The starting design is a 63-residue minibinder that sits against an MBG domain-containing protein by pairing two of its strands with the target's backbone.

Target sequence, possibly one domain of the full protein: MINPATYNITAYQGATYDLNMTWAIGGTAVNLTGYTAAMQVKENASSTASVLSLTNGSGITLGGTAGTIAISVSAITMGSATPGNYVYDLELNSGGQVTRLIQGGFAIQAEVTK

Starting binder: SYKLEDVELLGDGDRYSVTVDENNNEISITFLKEMKIGETVVAIVRYLDGDELKEQTLKLTRN

Structure prediction before any mutation:
Amino acid sequence: MINPATYNITAYQGATYDLNMTWAIGGTAVNLTGYTAAMQVKENASSTASVLSLTNGSGITLGGTAGTIAISVSAITMGSATPGNYVYDLELNSGGQVTRLIQGGFAIQAEVTK
Amino acid sequence: SYKLEDVELLGDGDRYSVTVDENNNEISITFLKEMKIGETVVAIVRYLDGDELKEQTLKLTRN
Repeated sequence: MINPATYNITAYQGATYDLNMTWAIGGTAVNLTGYTAAMQVKENASSTASVLSLTNGSGITLGGTAGTIAISVSAITMGSATPGNYVYDLELNSGGQVTRLIQGGFAIQAEVTK
Repeated sequence: SYKLEDVELLGDGDRYSVTVDENNNEISITFLKEMKIGETVVAIVRYLDGDELKEQTLKLTRN
């Protein structure tokens, strides 16, 4: 199996973070109709508390037959997050079959100007 | 049971690394640099699953 790609994110407290993805197999976009999605940002993989918790319909938008995954963290949500260096992964679920597309570090940098 | 055949990476060549762990039958792609707003990178991995050639593409766009 192909492991999730490692993509390290640097986000800035109080700023919007947007990332768009397209997932394709054999040159054909994966039909995401009926999928659920979740992305959690935590101090480490074993943590029970998340500094950010995104789901399809709340920070994650799935594009159905287009195979797109749009991740958006609003400036207000990012501004409420404690700065730090976290880890994250993005999981997609279809009928109990879980696929992780990306994972890595998630750094939230503090604002100097408030 | 997976064997890497090819990796095609579109974008700045310094932005990617590929690691193959044959002991665990794993292929990993690491994006080395943060994308600027408006940049797109595409990773295309071609591999054999047994005798069947397969291809997976992940396109990332930073907004």

Nothing here has been measured in a laboratory: all structures and effects on binding are computed.

Binder strand 3 runs along the target's N-terminal loop, with Ile27 against target Ile2 and Phe31 against target Ala5 and Tyr7. Binder strand 5 follows the target from Asn20 to Gly26, placing Gln56 on target Trp23 and Leu60 on target Tyr7 and Met21. Residues belong to the binder unless marked as the target's. Each design is made from, and compared with, the best so far, called the parent sequence.

The first design combines Lys59→Ile and Arg62→Lys in strand 5, and the predicted effect is neutral. Ile59 keeps the backbone hydrogen bond to target Thr22 and adds packing against it. Lys62 does what arginine does, resting on target Tyr17 and bonding to the backbone of target Asp18. The starting design remains the parent sequence.

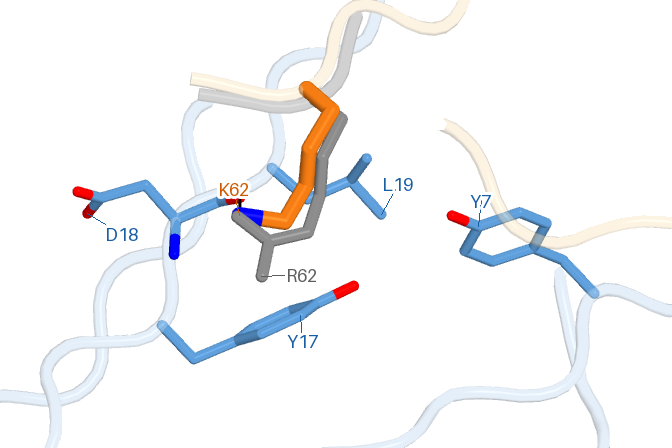
Arg62→Lys near target Tyr7, Tyr17, Asp18 and Leu19, with the old side chain gray, the new one orange and target residues blue. Each close-up shows one of several predicted models, with close polar atoms joined by dashes; the text goes by what most predictions agree on, which may be fewer bonds.

Asn25→Arg, in a binder loop, comes out level in the prediction. Asparagine only grazes target Met1, whereas Arg25 forms a backbone hydrogen bond with it. That added bond brings no evident advantage here.

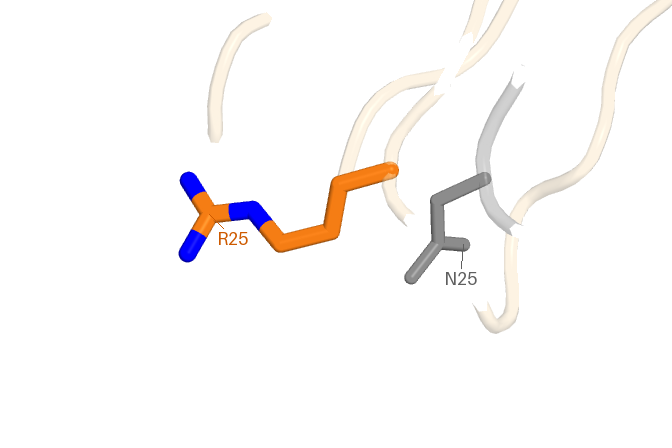
Asn25→Arg, with no target residue near enough to be drawn.

Pairing Asn25→Tyr with Leu60→His is strongly disfavored by the calculation. The binder can no longer be placed reliably, so its new contacts are unknown. Asn25 contributes little contact in the parent sequence, which makes the replacement of leucine by a more polar ring beside target Tyr7 and Met21 the likelier cause, though neither substitution is isolated.

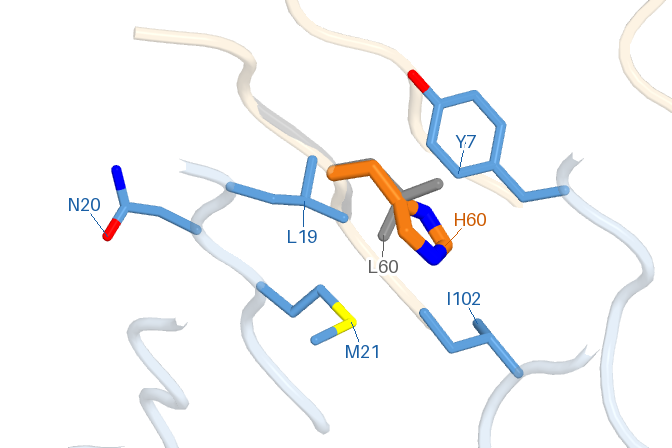
Leu60→His with target Tyr7, Leu19, Met21 and Ile102.

Leu60→Tyr alone makes no appreciable difference to the prediction. Tyrosine retains the contact with target Met21 and trades target Tyr7 for target Ile102. The site seems able to accept a larger side chain that still supplies nonpolar packing, but the parent sequence keeps its leucine.

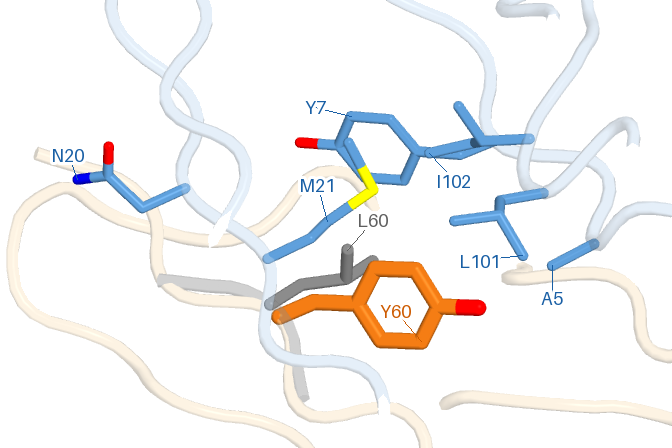
Leu60→Tyr among target Tyr7, Met21, Leu101 and Ile102.

With Asn25→Asp and Gln56→Tyr, the predicted effect is strongly positive. Asp25 forms a backbone hydrogen bond with target Met1. In strand 5, where glutamine lies against target Trp23 alone, tyrosine reaches target Ile2 as well, and Ile29 gains packing with target Ala5. An aromatic ring bridging two hydrophobic target residues is a plausible source of the gain, especially as Arg25 makes the same backbone bond without benefit, but the credit belongs to the pair. Both substitutions enter the parent sequence.

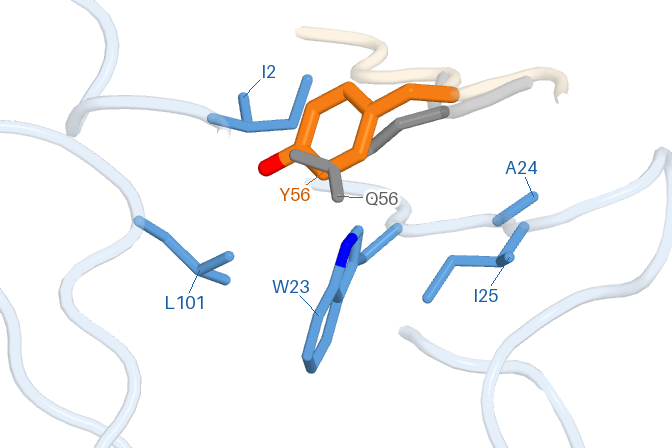
Gln56→Tyr beside target Ile2, Trp23, Ile25 and Leu101.

The design carrying Leu58→Asn and Leu60→Val comes out far behind in the prediction. No dependable bound arrangement emerges. In the parent sequence, these strand 5 leucines cover target Trp23, Tyr7 and Met21, so making one polar and the other shorter probably strips away much of the hydrophobic support for the strand pairing.

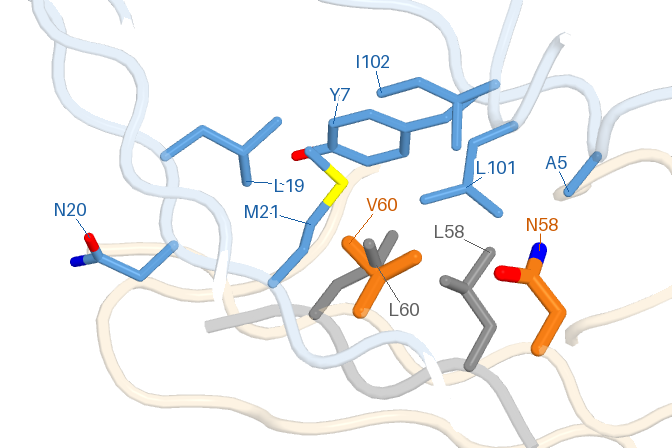
Leu58→Asn and Leu60→Val with target Ala5, Tyr7, Met21, Leu101 and Ile102.

Phe31→Leu with Thr57→Phe is heavily disfavored by the calculation. The first removes the aromatic ring from target Ala5 and Tyr7, and the second adds bulk where threonine packs and pairs backbones with target Ala24. Either could be responsible, and the modelled complex is too uncertain to distinguish them.

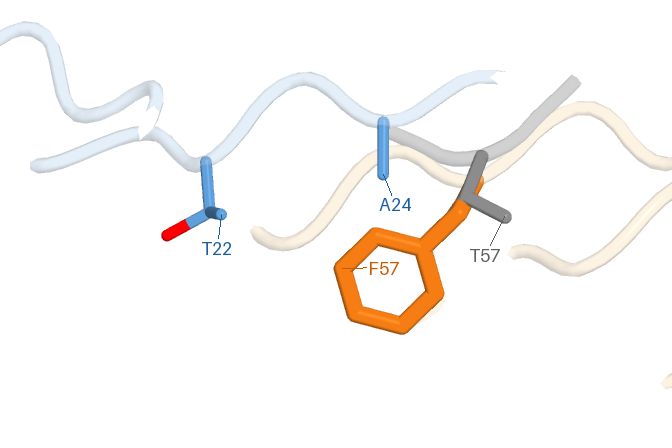
Thr57→Phe next to target Thr22 and Ala24.

Ile29→Trp, in strand 3, has a large negative predicted effect. Like isoleucine, tryptophan touches target Ala5 and makes a backbone hydrogen bond with target Thr6, so the contacts do not explain the result. The much larger ring may simply be hard to accommodate.

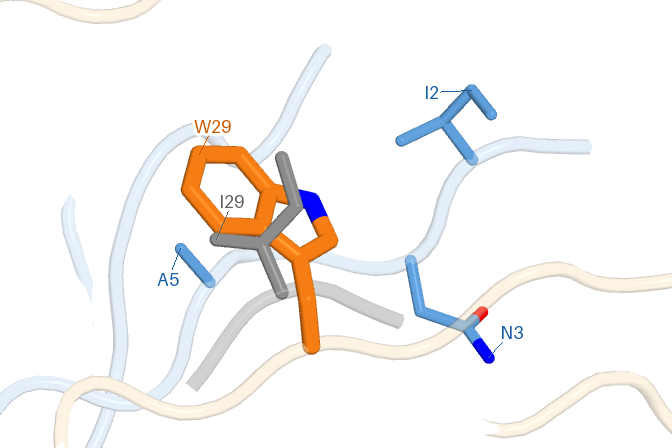
Ile29→Trp near target Ile2, Asn3 and Ala5.

Ile27→Leu together with Phe31→Ile, on the same strand, comes out behind in the prediction. Leu27 preserves the packing with target Ile2 and the backbone bonds to target Met1 and Asn3. Ile31 still meets target Tyr7 but no longer reaches target Ala5, and nearby Glu34 loses its bond to the backbone of target Thr10. This suggests that the reach of phenylalanine matters, although position 27 may contribute too.

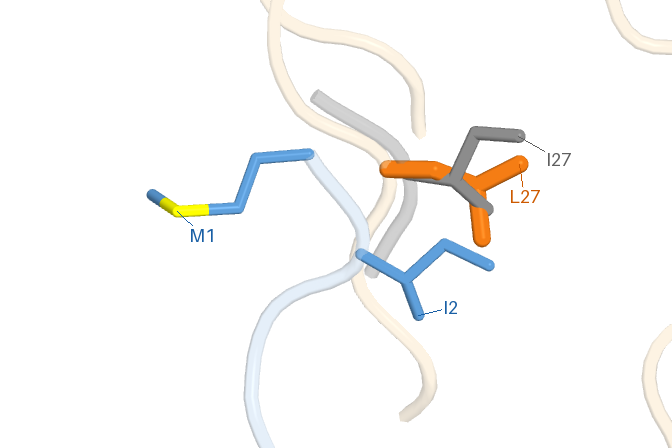
Ile27→Leu beside target Met1 and Ile2.

For Lys59→Ser with Leu60→Arg, the predicted effect is strongly negative. The binder finds no convincing position on the target. Serine offers less surface than lysine to target Thr22, and arginine brings a charge to the spot where leucine meets target Tyr7 and Met21. Burying that charge would probably be costly.

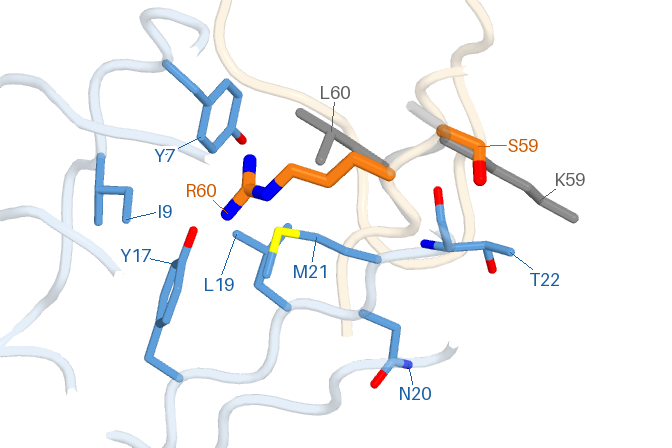
Leu60→Arg and Lys59→Ser, laid onto the parent's pose, with target Tyr7, Tyr17, Met21 and Thr22.

Met35→Tyr combined with Arg62→Trp is disfavored by the calculation. Loop residue Met35 lies against target Tyr7 and hydrogen-bonds to it through its own backbone, while Tyr35 hardly reaches it. Trp62 settles on target Tyr7 and Leu19, giving up arginine's contacts with target Tyr17 and Asp18. The new packing apparently does not repay these losses.

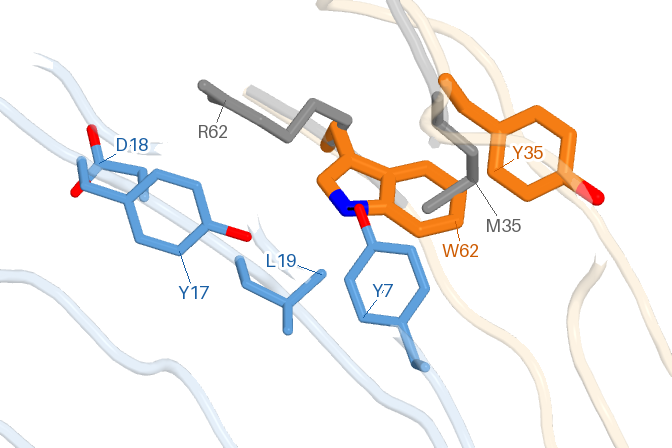
Met35→Tyr and Arg62→Trp around target Tyr7, Tyr17, Asp18 and Leu19.

On its own, Leu60→Gln falls far behind in the prediction. Glutamine hydrogen-bonds to target Tyr7 and Tyr17 and rests against the latter, abandoning leucine's packing with target Tyr7 and Met21. The binder shifts, and bonds from Glu26 to target Asn3 and from Glu34 to target Thr10 disappear. Since tyrosine is tolerated here, the inference is that position 60 needs ample nonpolar surface, which new hydrogen bonds do not replace.

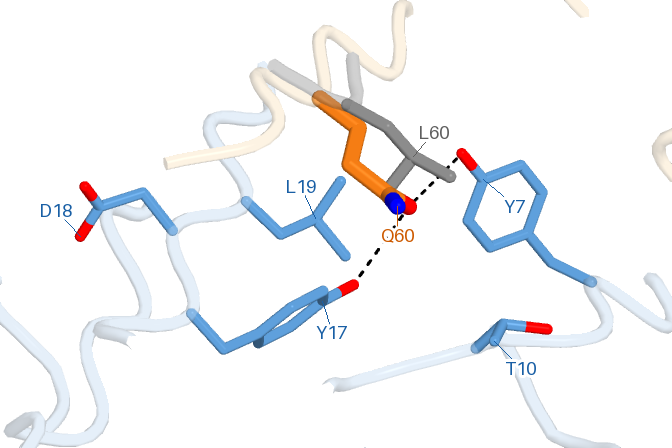
Leu60→Gln, with the old binder laid onto the new pose, near target Tyr7, Thr10, Tyr17 and Leu19.

Ile27→Asn with Leu60→Phe has a large negative predicted effect. Asn27 only brushes target Ile2 and Asn3, losing isoleucine's packing and backbone bonds, while Asp25 and Ser28 lose their bonds to target Met1 and Asn3. Phe60 contacts target Met21 and Ile102 just as the tolerated tyrosine does, so the loosening of strand 3 is the likelier cause.

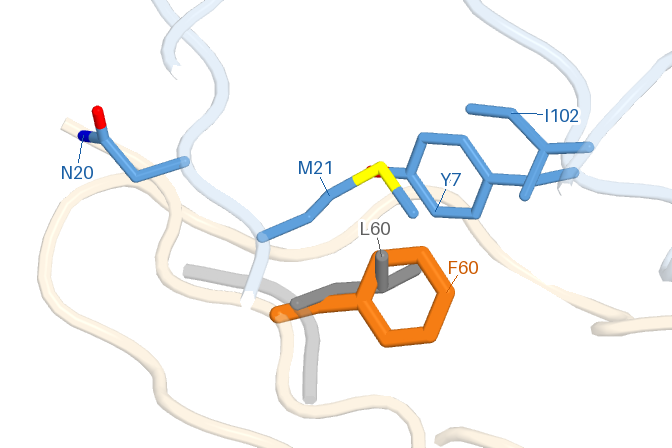
Leu60→Phe with target Tyr7, Asn20, Met21 and Ile102.

Leu58→Ala, in strand 5, is strongly disfavored by the calculation. Leucine lies against target Trp23, and trimming it to a methyl group leaves the binder without a reliable placement. Alanine is also nonpolar, so this position appears to need enough volume to fill the space as well as suitable chemistry.

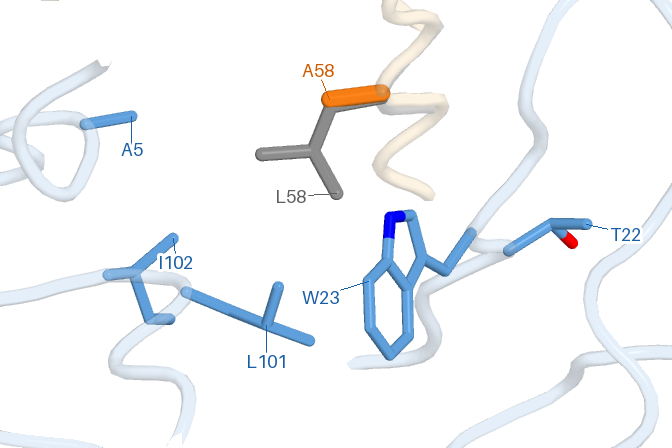
Leu58→Ala among target Ala5, Trp23, Leu101 and Ile102.

Enlarging the same residue, Leu58→Phe, has a negative predicted effect. The ring leaves target Trp23 for target Ala5, Met21, Leu101 and Ile102, and Ile29 loses its contact with target Ala5. Phenylalanine touches more of the target, yet leucine seems to fit the space better.

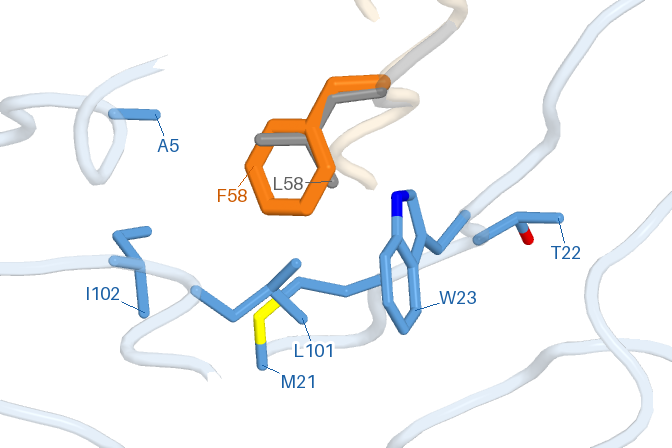
Leu58→Phe among target Ala5, Met21, Trp23, Leu101 and Ile102.

Lys59→Ile, now made alone, comes out far ahead in the prediction and joins the parent sequence. Both residues touch target Thr22 and pair with its backbone, so the local contacts explain little, though Leu58 gains packing with target Leu101. Isoleucine is β-branched and may steady the strand. Its neutral showing in the first design could reflect either the accompanying Arg62→Lys or the absence of Asp25 and Tyr56.

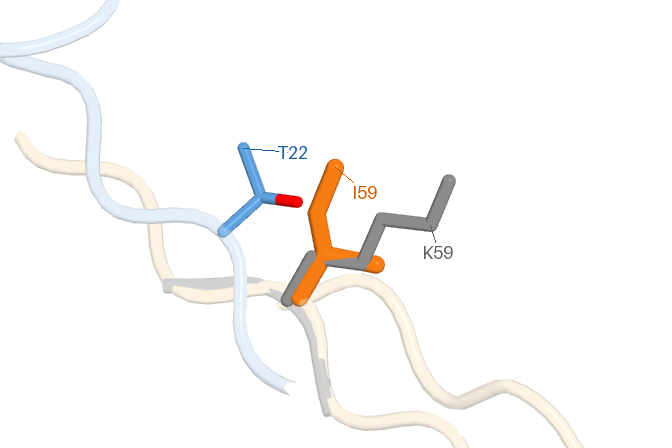
Lys59→Ile beside target Thr22.

Phe31→Met is strongly disfavored by the calculation. Methionine keeps the backbone bond to target Thr6 and the contact with target Tyr7 but, like isoleucine, misses target Ala5. Met35 also loses its bond to target Tyr7, and target Trp23 loses both its hydrogen bond with Tyr56 and its packing with Leu58. A flexible chain seems a poor substitute for the broad, rigid ring.

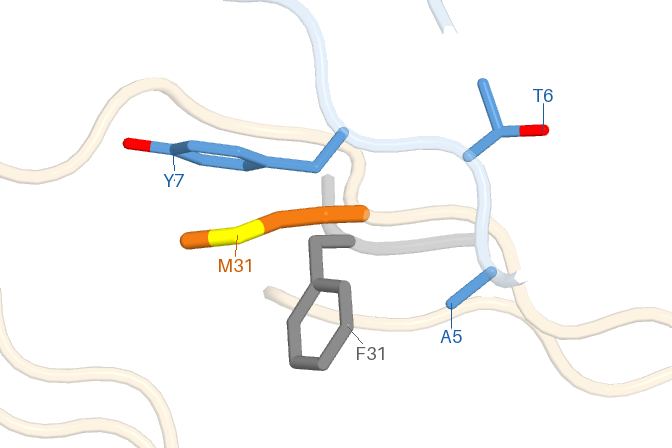
Phe31→Met with target Ala5, Thr6 and Tyr7.

Phe31→Glu plus Met35→Phe lands far behind in the prediction. Glu31 touches and hydrogen-bonds to target Tyr7 but loses target Ala5 and Thr6, and Phe35 makes no lasting contact. Backbone bonds from Asp25 and Ile27 to target Met1 also vanish, suggesting that the pair disturbs the alignment of strand 3.

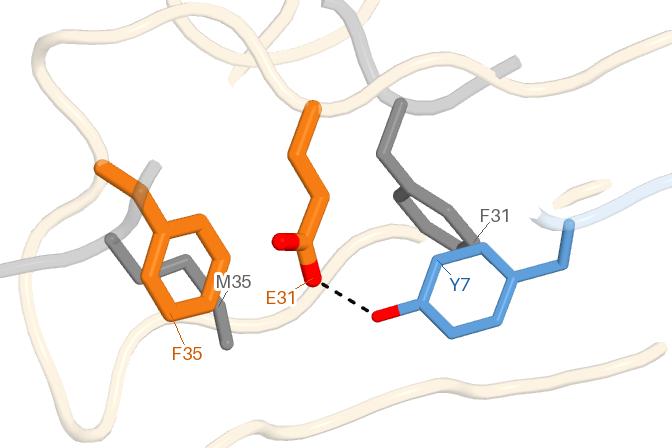
Phe31→Glu and Met35→Phe near target Tyr7, with the old binder laid onto the new pose.

The best design overall carries Asn25→Asp, Gln56→Tyr and Lys59→Ile. It is far ahead of the start in the prediction, and its interface is modelled with confidence.

Final binder: SYKLEDVELLGDGDRYSVTVDENNDEISITFLKEMKIGETVVAIVRYLDGDELKEYTLILTRN

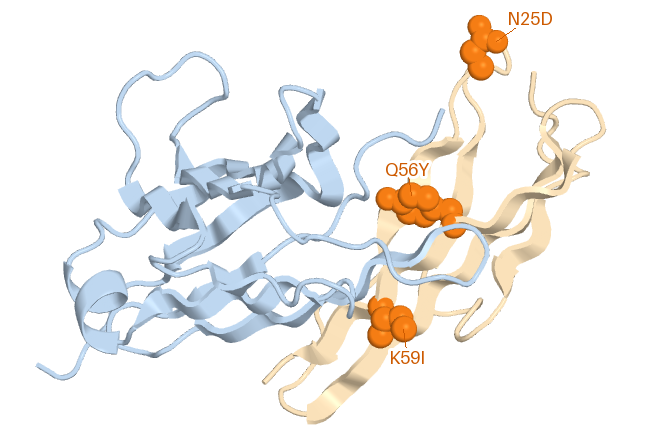
The final complex, with the target pale blue, the binder pale orange and side chains that differ from the start as orange spheres.

Against this target, the predictions favor two backbone-paired strands supported by closely fitting hydrophobic side chains. On strand 3, that means an aliphatic residue at 27 for target Ile2, isoleucine rather than tryptophan at 29, and phenylalanine at 31 to span target Ala5 and Tyr7. On strand 5, it means tyrosine at 56 (tested together with Asp25) across target Ile2 and Trp23, leucine at 58, isoleucine at 59, and leucine or tyrosine at 60 against target Met21.

The predictions disfavor designs that replace Phe31, shrink or enlarge Leu58, put strongly polar or charged side chains at 27, 58 or 60, or make both 35 and 62 aromatic. Extra contacts are not expected to help when they come at the expense of this packing or the backbone pairing.